# Fitting a nanobody to a phage head-tail connector protein

How does a binder grip a surface that is partly helix and partly loop? This site on the gp6-like head-tail connector protein from Enterococcus offers hydrophobic helical side chains, neighbouring polar groups, and a methionine-bearing tail with exposed backbone. A nanobody must cover the greasy parts while finding partners for the polar groups it buries. All structures and binding outcomes here are computed, and none is measured.

Target sequence: MNKEQANELATKELANFKKRMKIFGKSEDENLENILSASFMRINQLVGPYDANNDLNFIELVFERSRYAYNDSIEYFEGNFQSFILDYSLQNMIMDGD

Starting nanobody: QVQLQESGGGLVQPGGSLRLSCAASGSTSGIHLMGWYRQPPGKQREWVATILYGGLTAYADSVKGRFAISRDNAKNTVYLQMNDLKPEDTAVYYCNAQVGFRNSWGQGTQVTVSS

The predicted pose of the binder on its target:
């Protein structure tokens, strides 16, 4: 996932993230989009590609990482979510015949 | 494209040990997991172990406590240390790397555990 793709996804998901965080108004939108974009890129690195058709778990990881980043606690995210990251990555392993 | 080259297979007695290696080359900068699978004689390929980009590991129940997967981050090389080997571990072992929605597979290395 490149930065342009992550920015597009962050803009798309901004409203949902704001609802989850109970953030009203638009004054923080640029900051929240930057946080979300960084989260999309990091989660893609950790667990592999985002699939918009069947990826509620990917979005959950993005939103939780973004919540940790918003609360100045990013250093705790990966440790606290180790089991989720592992389980999701294993569920999505591809065993193709090619 | 990612190319994978396995080594370290061979013939070993029950209770013995082997260490498999898998070197990744080519376009390796998107690999988010690597792992080992095996195909026993007359059976389907089965998952053995996986290591994620972040270093988390997982194992099939049949090998937990006997096998250990590790990675040299600088070399894009993954190892499978196999201890306390049993006849049922006899198989062709395949290395796997996943980049995006694509898998890459090695050619396989034969492990034979026999008296």
């Amino acid at each position: 996932m490149n930065k342009e793709q992550a920015n597009e996804l962050a803009t798309k998901e901004l409203a949902n993230f704001k609802k989850r965080m109970k953030i009203f108004g638009k004054s923080e939108d640029e900051n929240l989009e930057n946080i979300l974009s960084a989260s999309f890129m990091r989660i893609n690195q950790l667990v592999g590609p985002y699939d918009a058709n069947n990826d509620l778990n990917f979005i959950e990881l993005v939103f939780e990482r973004s919540r940790y980043a918003y609360n100045d606690s990013i250093e705790y995210f990966e440790g606290n979510f180790q089991s989720f990251i592992l389980d999701y990555s294993l569920q999505n392993m591809i065993m193709d015949g090619d | 494209q990612v190319q994978l080259q396995e080594s370290g297979g061979g013939l070993v007695q029950p209770g013995g040990s082997l260490r498999l290696s898998c070197a990744a080359s080519g376009s390796t900068s998107g690999i988010h997991l690597m792992g080992w699978y095996r195909q026993p004689p007359g059976k389907q390929r089965e998952w053995v172990a996986t290591i994620l980009y972040g270093g988390l590991t997982a194992y099939a129940d049949s090998v937990k406590g006997r096998f250990a997967i590790s990675r040299d981050n600088a070399k894009n090389t993954v190892y499978l240390q196999m201890n306390d080997l049993k006849p049922e571990d006899t198989a062709v072992y395949y290395c796997n790397a996943q980049v995006g929605f694509r898998n890459s597979w090695g050619q396989g290395t034969q492990v034979t555990v026999s008296s």

Numbering is sequential along each chain and follows no antibody convention. Substitutions are always in the nanobody. Each step is compared with the template, the best design so far, beginning with the starting nanobody.

## Step 1

Consider T50S + L52H + A58Y. Is it predicted to raise, lower, or preserve binding? Lower it, greatly.

In the template, these CDR2 residues cover a largely hydrophobic strip of the target: T50 meets L90 and M93, L52 meets L86 and S89, and A58 meets L86 and L90. The variant cannot be placed reliably. Added polarity and crowding are both plausible causes, but no single substitution can be blamed.

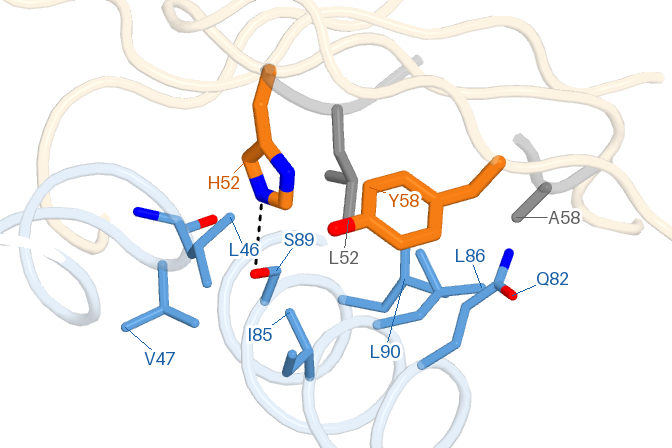
L52H and A58Y near target I85, L86, S89 and L90, with old side chains gray, new ones orange and target residues blue. Throughout, dashed lines are the polar contacts of just the one model drawn; the text follows the consensus of the predictions, so the two can differ.

## Step 2

Would T50I + Y53S + F101I make a better or a worse predicted binder? A much worse one.

Besides altering CDR2 position 50, this removes two aromatic rings. The template's Y53, also in CDR2, lies against and hydrogen-bonds to target Q45, while its CDR3 residue F101 covers target P49 and D51. Smaller side chains may not reach these partners, though the variant gives no dependable complex to check.

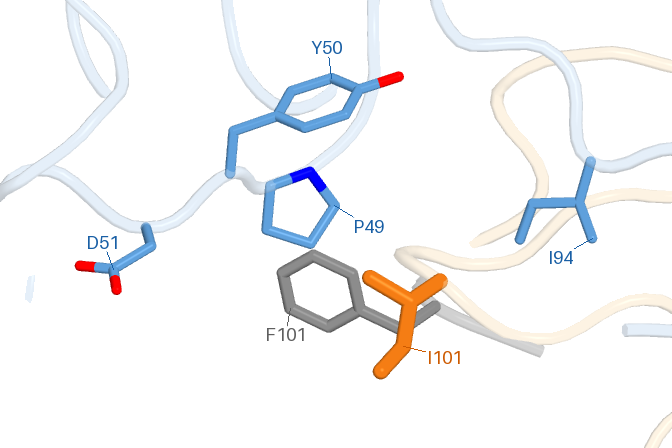
F101I with target P49, Y50, D51 and I94.

## Step 3

How is predicted binding affected by H32N + Q98R + F101G? Very negatively.

The template's H32, in CDR1, rests on target V47 and G48. Its Q98, in CDR3, contacts target I94 and hydrogen-bonds to that residue's backbone. Arginine changes the reach and charge there, and glycine removes the side chain at 101. The binding mode becomes uncertain, and the three effects cannot be separated.

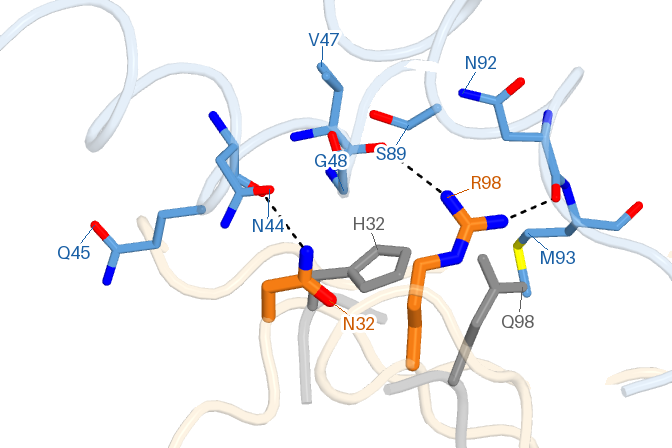
H32N and Q98R near target V47, G48, N92 and M93.

## Step 4

Consider L56S. Should modelled binding rise, fall, or hold? It falls.

This CDR2 leucine lies across target Q82, I85 and L86. Serine gives up that packing for a hydrogen bond to target Q82. The new bond probably cannot repay the lost hydrophobic cover, since both polar partners could already bond to water.

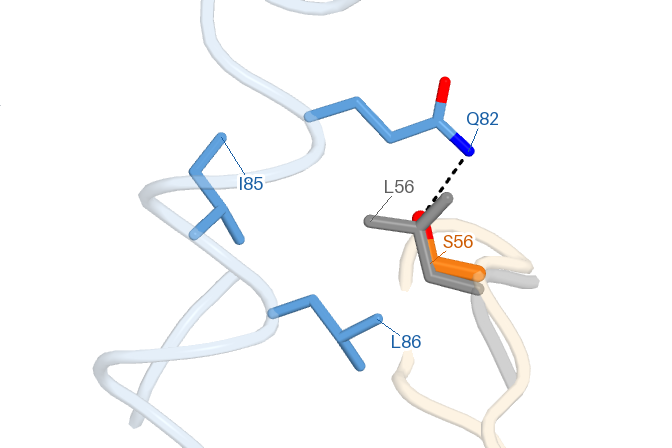
L56S with target Q82, I85 and L86.

## Step 5

Does L33M give a better or a worse predicted binder? A better one, which becomes the template.

Both leucine and methionine at this CDR1 position contact target M93, and elsewhere the nanobody's A58 loses its contact with target L86. These contacts do not explain the gain. Methionine's flexible, unbranched chain may simply fit more comfortably.

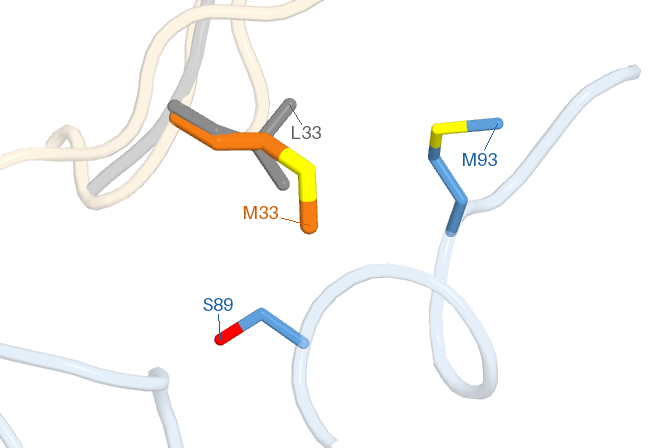
L33M with target S89 and M93.

## Step 6

How does computed binding respond to N96W + N103S? Positively, and both CDR3 substitutions are carried forward.

The nanobody's N96 has no steady partner, whereas W96 lies against target M93 and hydrogen-bonds to the backbone of target I94. At 103, serine gives up asparagine's packing against target I94, keeps the backbone bond, and adds one to the backbone of target G97.

Elsewhere, the nanobody's A58 regains target L86, its Q98 reaches target M93, and its W105 bonds to the backbone of target M95. A broad ring and additional backbone bonds plausibly secure the tail, but neither substitution is tested alone.

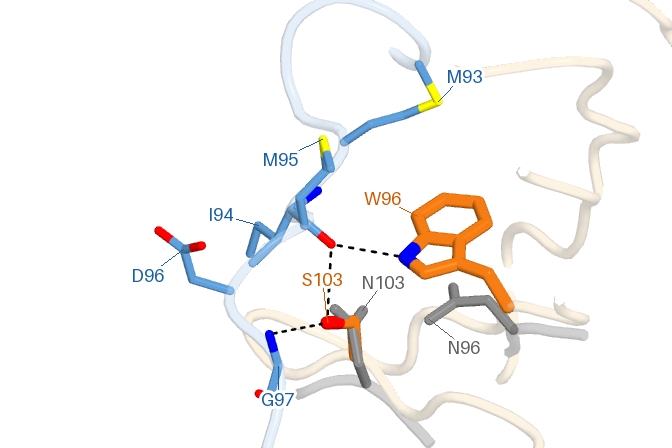
N96W and N103S with target M93, I94, M95, D96 and G97.

## Step 7

Consider R102S. Is it expected to raise, lower, or preserve binding? Roughly preserve it, so the template stays.

The CDR3 arginine forms a salt bridge with target D98, while serine only grazes target I94. The bridge appears to be worth little, perhaps because D98 ends the chain, where residues tend to be mobile and well hydrated.

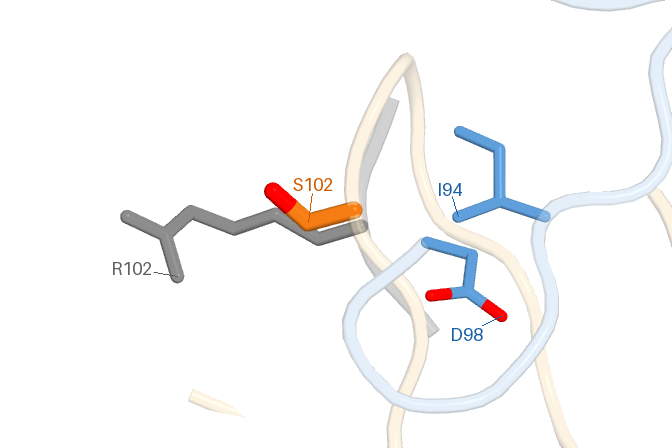
R102S with target I94 and D98.

## Step 8

Is the binder predicted to be better or worse with F101Y? Neither; it stays comparable, and the template is unchanged.

Tyrosine keeps the CDR3 contact with target P49 but loses the one with target D51. Aromatic rings sit well against proline, and keeping that pairing may be enough.

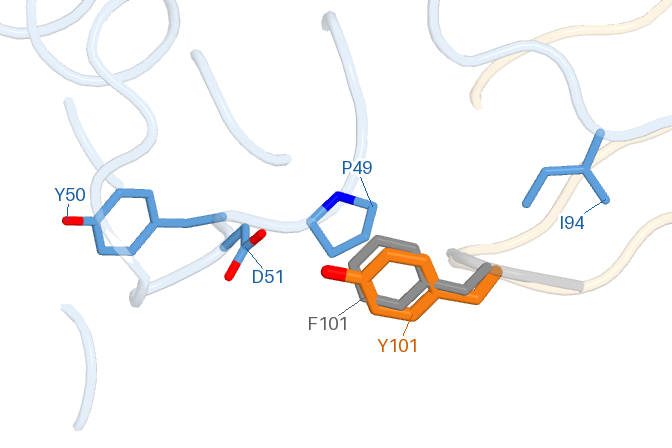
F101Y with target P49, Y50, D51 and I94.

## Step 9

How is modelled binding affected by G54N? It isn't, really, and the substitution is set aside.

The CDR2 glycine only brushes target L46. Asparagine settles against it and hydrogen-bonds to target E78. The extra contacts bring no clear gain, possibly because stripping water from an amide and a carboxylate costs about what their bond returns.

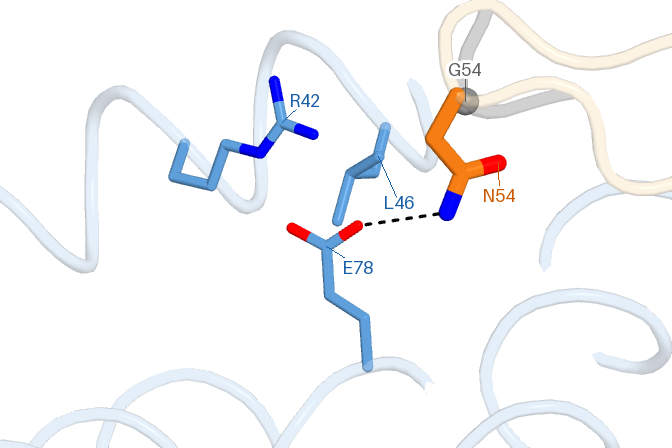
G54N with target R42, L46 and E78.

## Step 10

Consider T50S + L52Y + S103T. Does predicted binding rise, fall, or hold? It falls sharply.

The template's L52 now sits among target I85, L86 and S89, where tyrosine may be too large. T50S removes a methyl group beside target L90 and M93, and S103T adds one beside the backbone bonds to the tail. No trustworthy complex emerges to distinguish these possibilities.

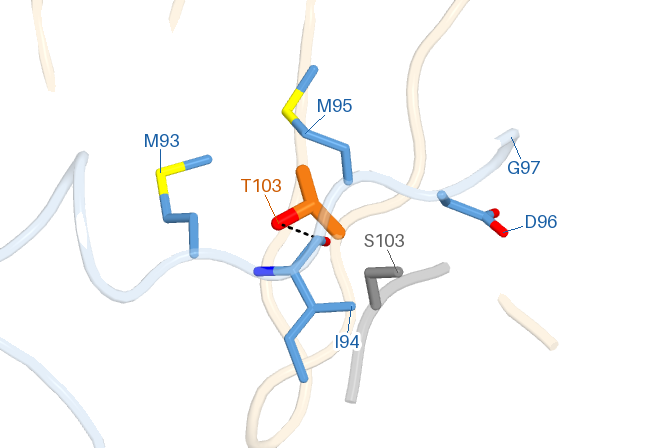
S103T with target M93, I94, M95, D96 and G97.

## Step 11

Would L52A + T57Q + A58P make a better or a worse modelled binder? A far worse one.

All three are in CDR2. The template's T57 hardly reaches target L86, but its L52 and A58 both press against that residue. Alanine at 52 removes hydrophobic bulk, and proline at 58 could distort the backbone. The variant has no convincing placement, so the cause remains open.

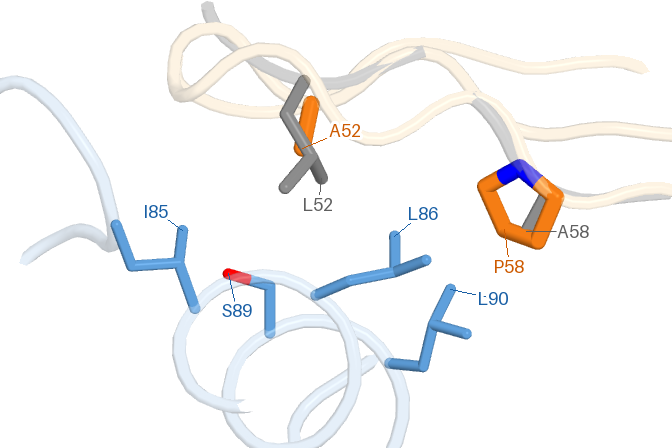
L52A and A58P, overlaid on the template's pose, with target I85, L86, S89 and L90.

## Step 12

What happens to predicted binding with G54R + R102N + S103W? It drops steeply.

Arginine adds bulk and charge near target L46, asparagine cannot form the salt bridge to target D98, and tryptophan replaces a small residue bonded to the tail's backbone. The model cannot settle on a complex. Step 7 suggests that the bridge is dispensable, which points tentatively to the two enlargements.

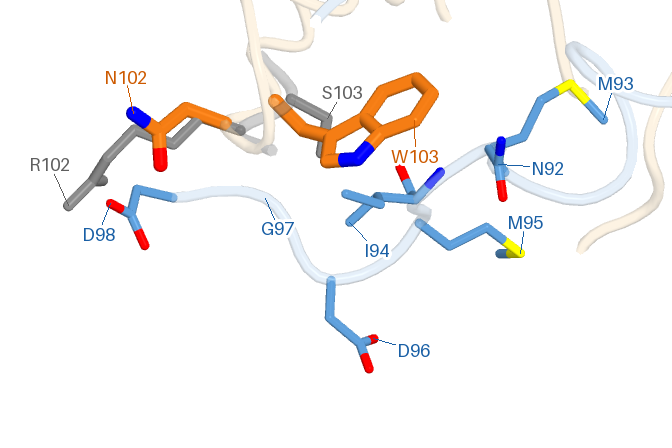
R102N and S103W, overlaid on the template's pose, with target residues N92 through D98.

## Step 13

Consider L52A alone. Is it predicted to raise, lower, or preserve binding? Lower it, greatly.

This isolates one substitution from step 11, and it suffices to leave the binding mode unresolved. Alanine probably cannot fill the space that leucine occupies against target I85, L86 and S89. Being nonpolar is apparently not enough without the necessary reach.

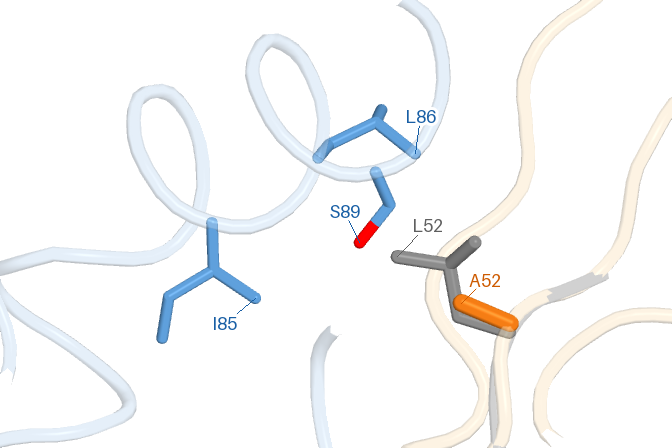
L52A with target I85, L86 and S89.

## Step 14

Does G54N + T57A + F101Y yield a better or a worse predicted binder? A better one, and all three enter the template.

As before, N54 meets target L46 and bonds to target E78, while Y101 keeps target P49 and loses D51. Alanine at 57, like threonine, only skims target L86. Elsewhere, the nanobody's L56 loses target L86, and its S103 and W105 lose their backbone bonds to target G97 and M95, respectively.

The contacts offer no clear explanation. G54N and F101Y each make little difference alone, so the gain could come from T57A, which is never isolated, or from the combination.

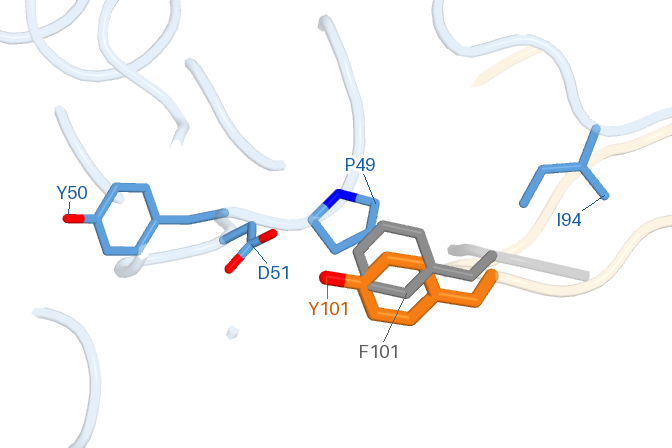
F101Y with target P49, Y50, D51 and I94.

## Step 15

How is computed binding affected by L52H + Y53E + S103R? Very negatively.

Histidine brings polarity to the leucine's place on the helix. Glutamate removes the ring that lies against target Q45, and arginine puts a long, charged chain where serine bonds to the backbone of target I94. Any of these could account for the lack of a well-defined complex.

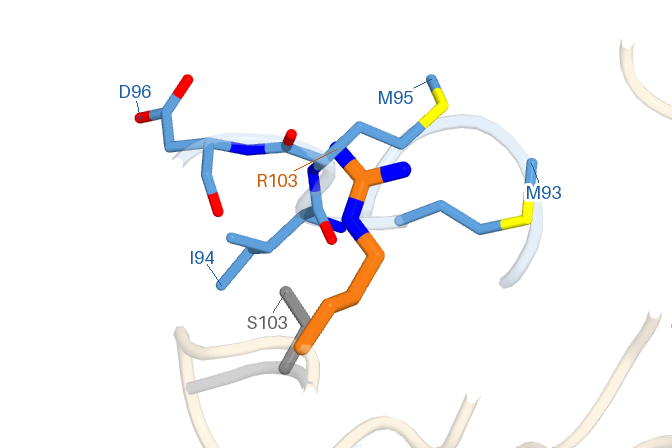
S103R, overlaid on the template's pose, with target M93, I94, M95 and D96.

## Step 16

Consider L52F + R102L. Should modelled binding rise, fall, or hold? It falls a long way, and the nanobody's placement becomes doubtful.

In this template, R102 makes only glancing contact with target I94, so position 52 is the likelier cause, though it is not isolated. Phenylalanine is hydrophobic, but its flat ring may fit poorly against target I85, L86 and S89. With smaller, polar and aromatic replacements all appearing in much weaker predictions, leucine's shape seems to matter.

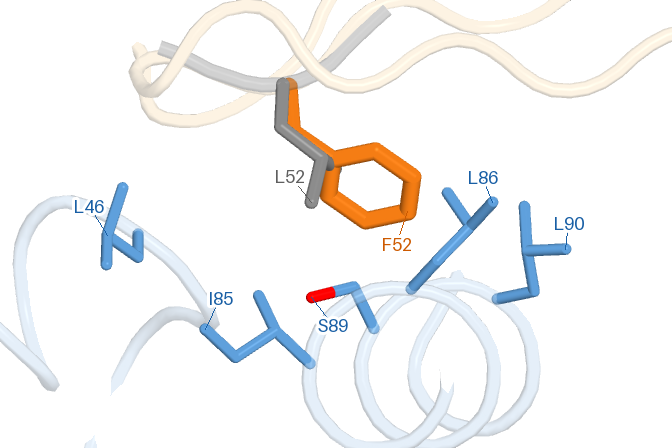
L52F, overlaid on the template's pose, with target L46, I85, L86, S89 and L90.

## Step 17

Is A58M predicted to make a better or a worse binder? A much worse one.

The CDR2 alanine's methyl group already meets target L86 and L90. Methionine suits them chemically, yet the variant has no reliable bound structure. There is probably too little room, an inference also consistent with the tyrosine and proline variants at this position.

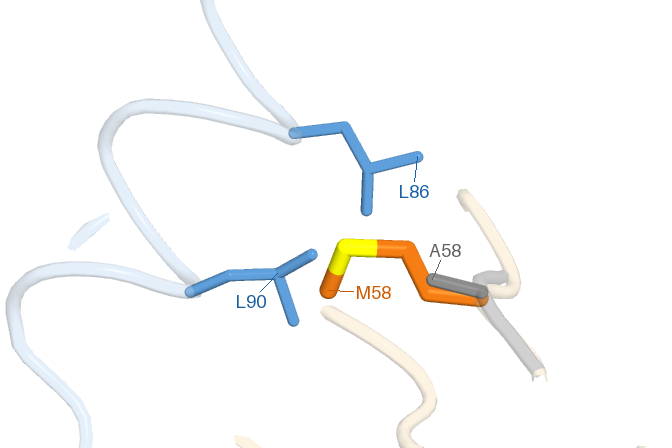
A58M, overlaid on the template's pose, with target L86 and L90.

## What this target wants

The best design comes from step 14 and carries L33M + G54N + T57A + N96W + F101Y + N103S. It is predicted to bind far better than the starting nanobody, with a confidently modelled interface.

Final nanobody: QVQLQESGGGLVQPGGSLRLSCAASGSTSGIHMMGWYRQPPGKQREWVATILYNGLAAYADSVKGRFAISRDNAKNTVYLQMNDLKPEDTAVYYCWAQVGYRSSWGQGTQVTVSS

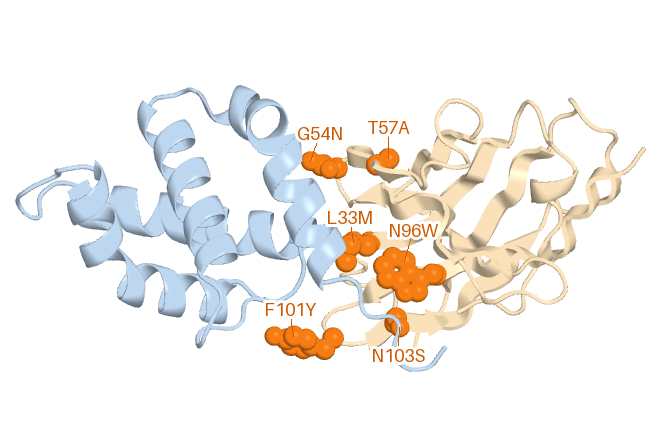
The final complex, with the target pale blue, the nanobody pale orange, and side chains that differ from the start as orange spheres.

Against the target's helical strip from Q82 to L90, the predictions favor closely fitted nonpolar side chains in CDR2: leucine at 52 and 56, and alanine at 58. Single substitutions support all three. The nanobody's T50 also contacts this strip, though it is only changed alongside other residues.

Around target M93, they favor hydrophobic cover from the nanobody's M33 and W96, joined by framework W47, while framework Y37 meets target M95. The nanobody's W96, Q98 and S103 hydrogen-bond to the backbone of target I94. The evidence supports W96 and S103 as a pair.

At the edges, the best model keeps rings against target Q45, G48 and P49, through the nanobody's Y53, H32 and Y101. Phenylalanine or tyrosine serves at 101, and N54 with A57 is favored only as part of a combination.

The predictions argue against shrinking the nanobody's L52, enlarging its A58, or trading the hydrophobic cover of its L56 for a hydrogen bond. Aromatic residues at 52 and bulky ones at 103 are also suspect, on evidence from combined substitutions. A salt bridge to the target's last residue appears to offer little compared with a close fit to its helix and tail.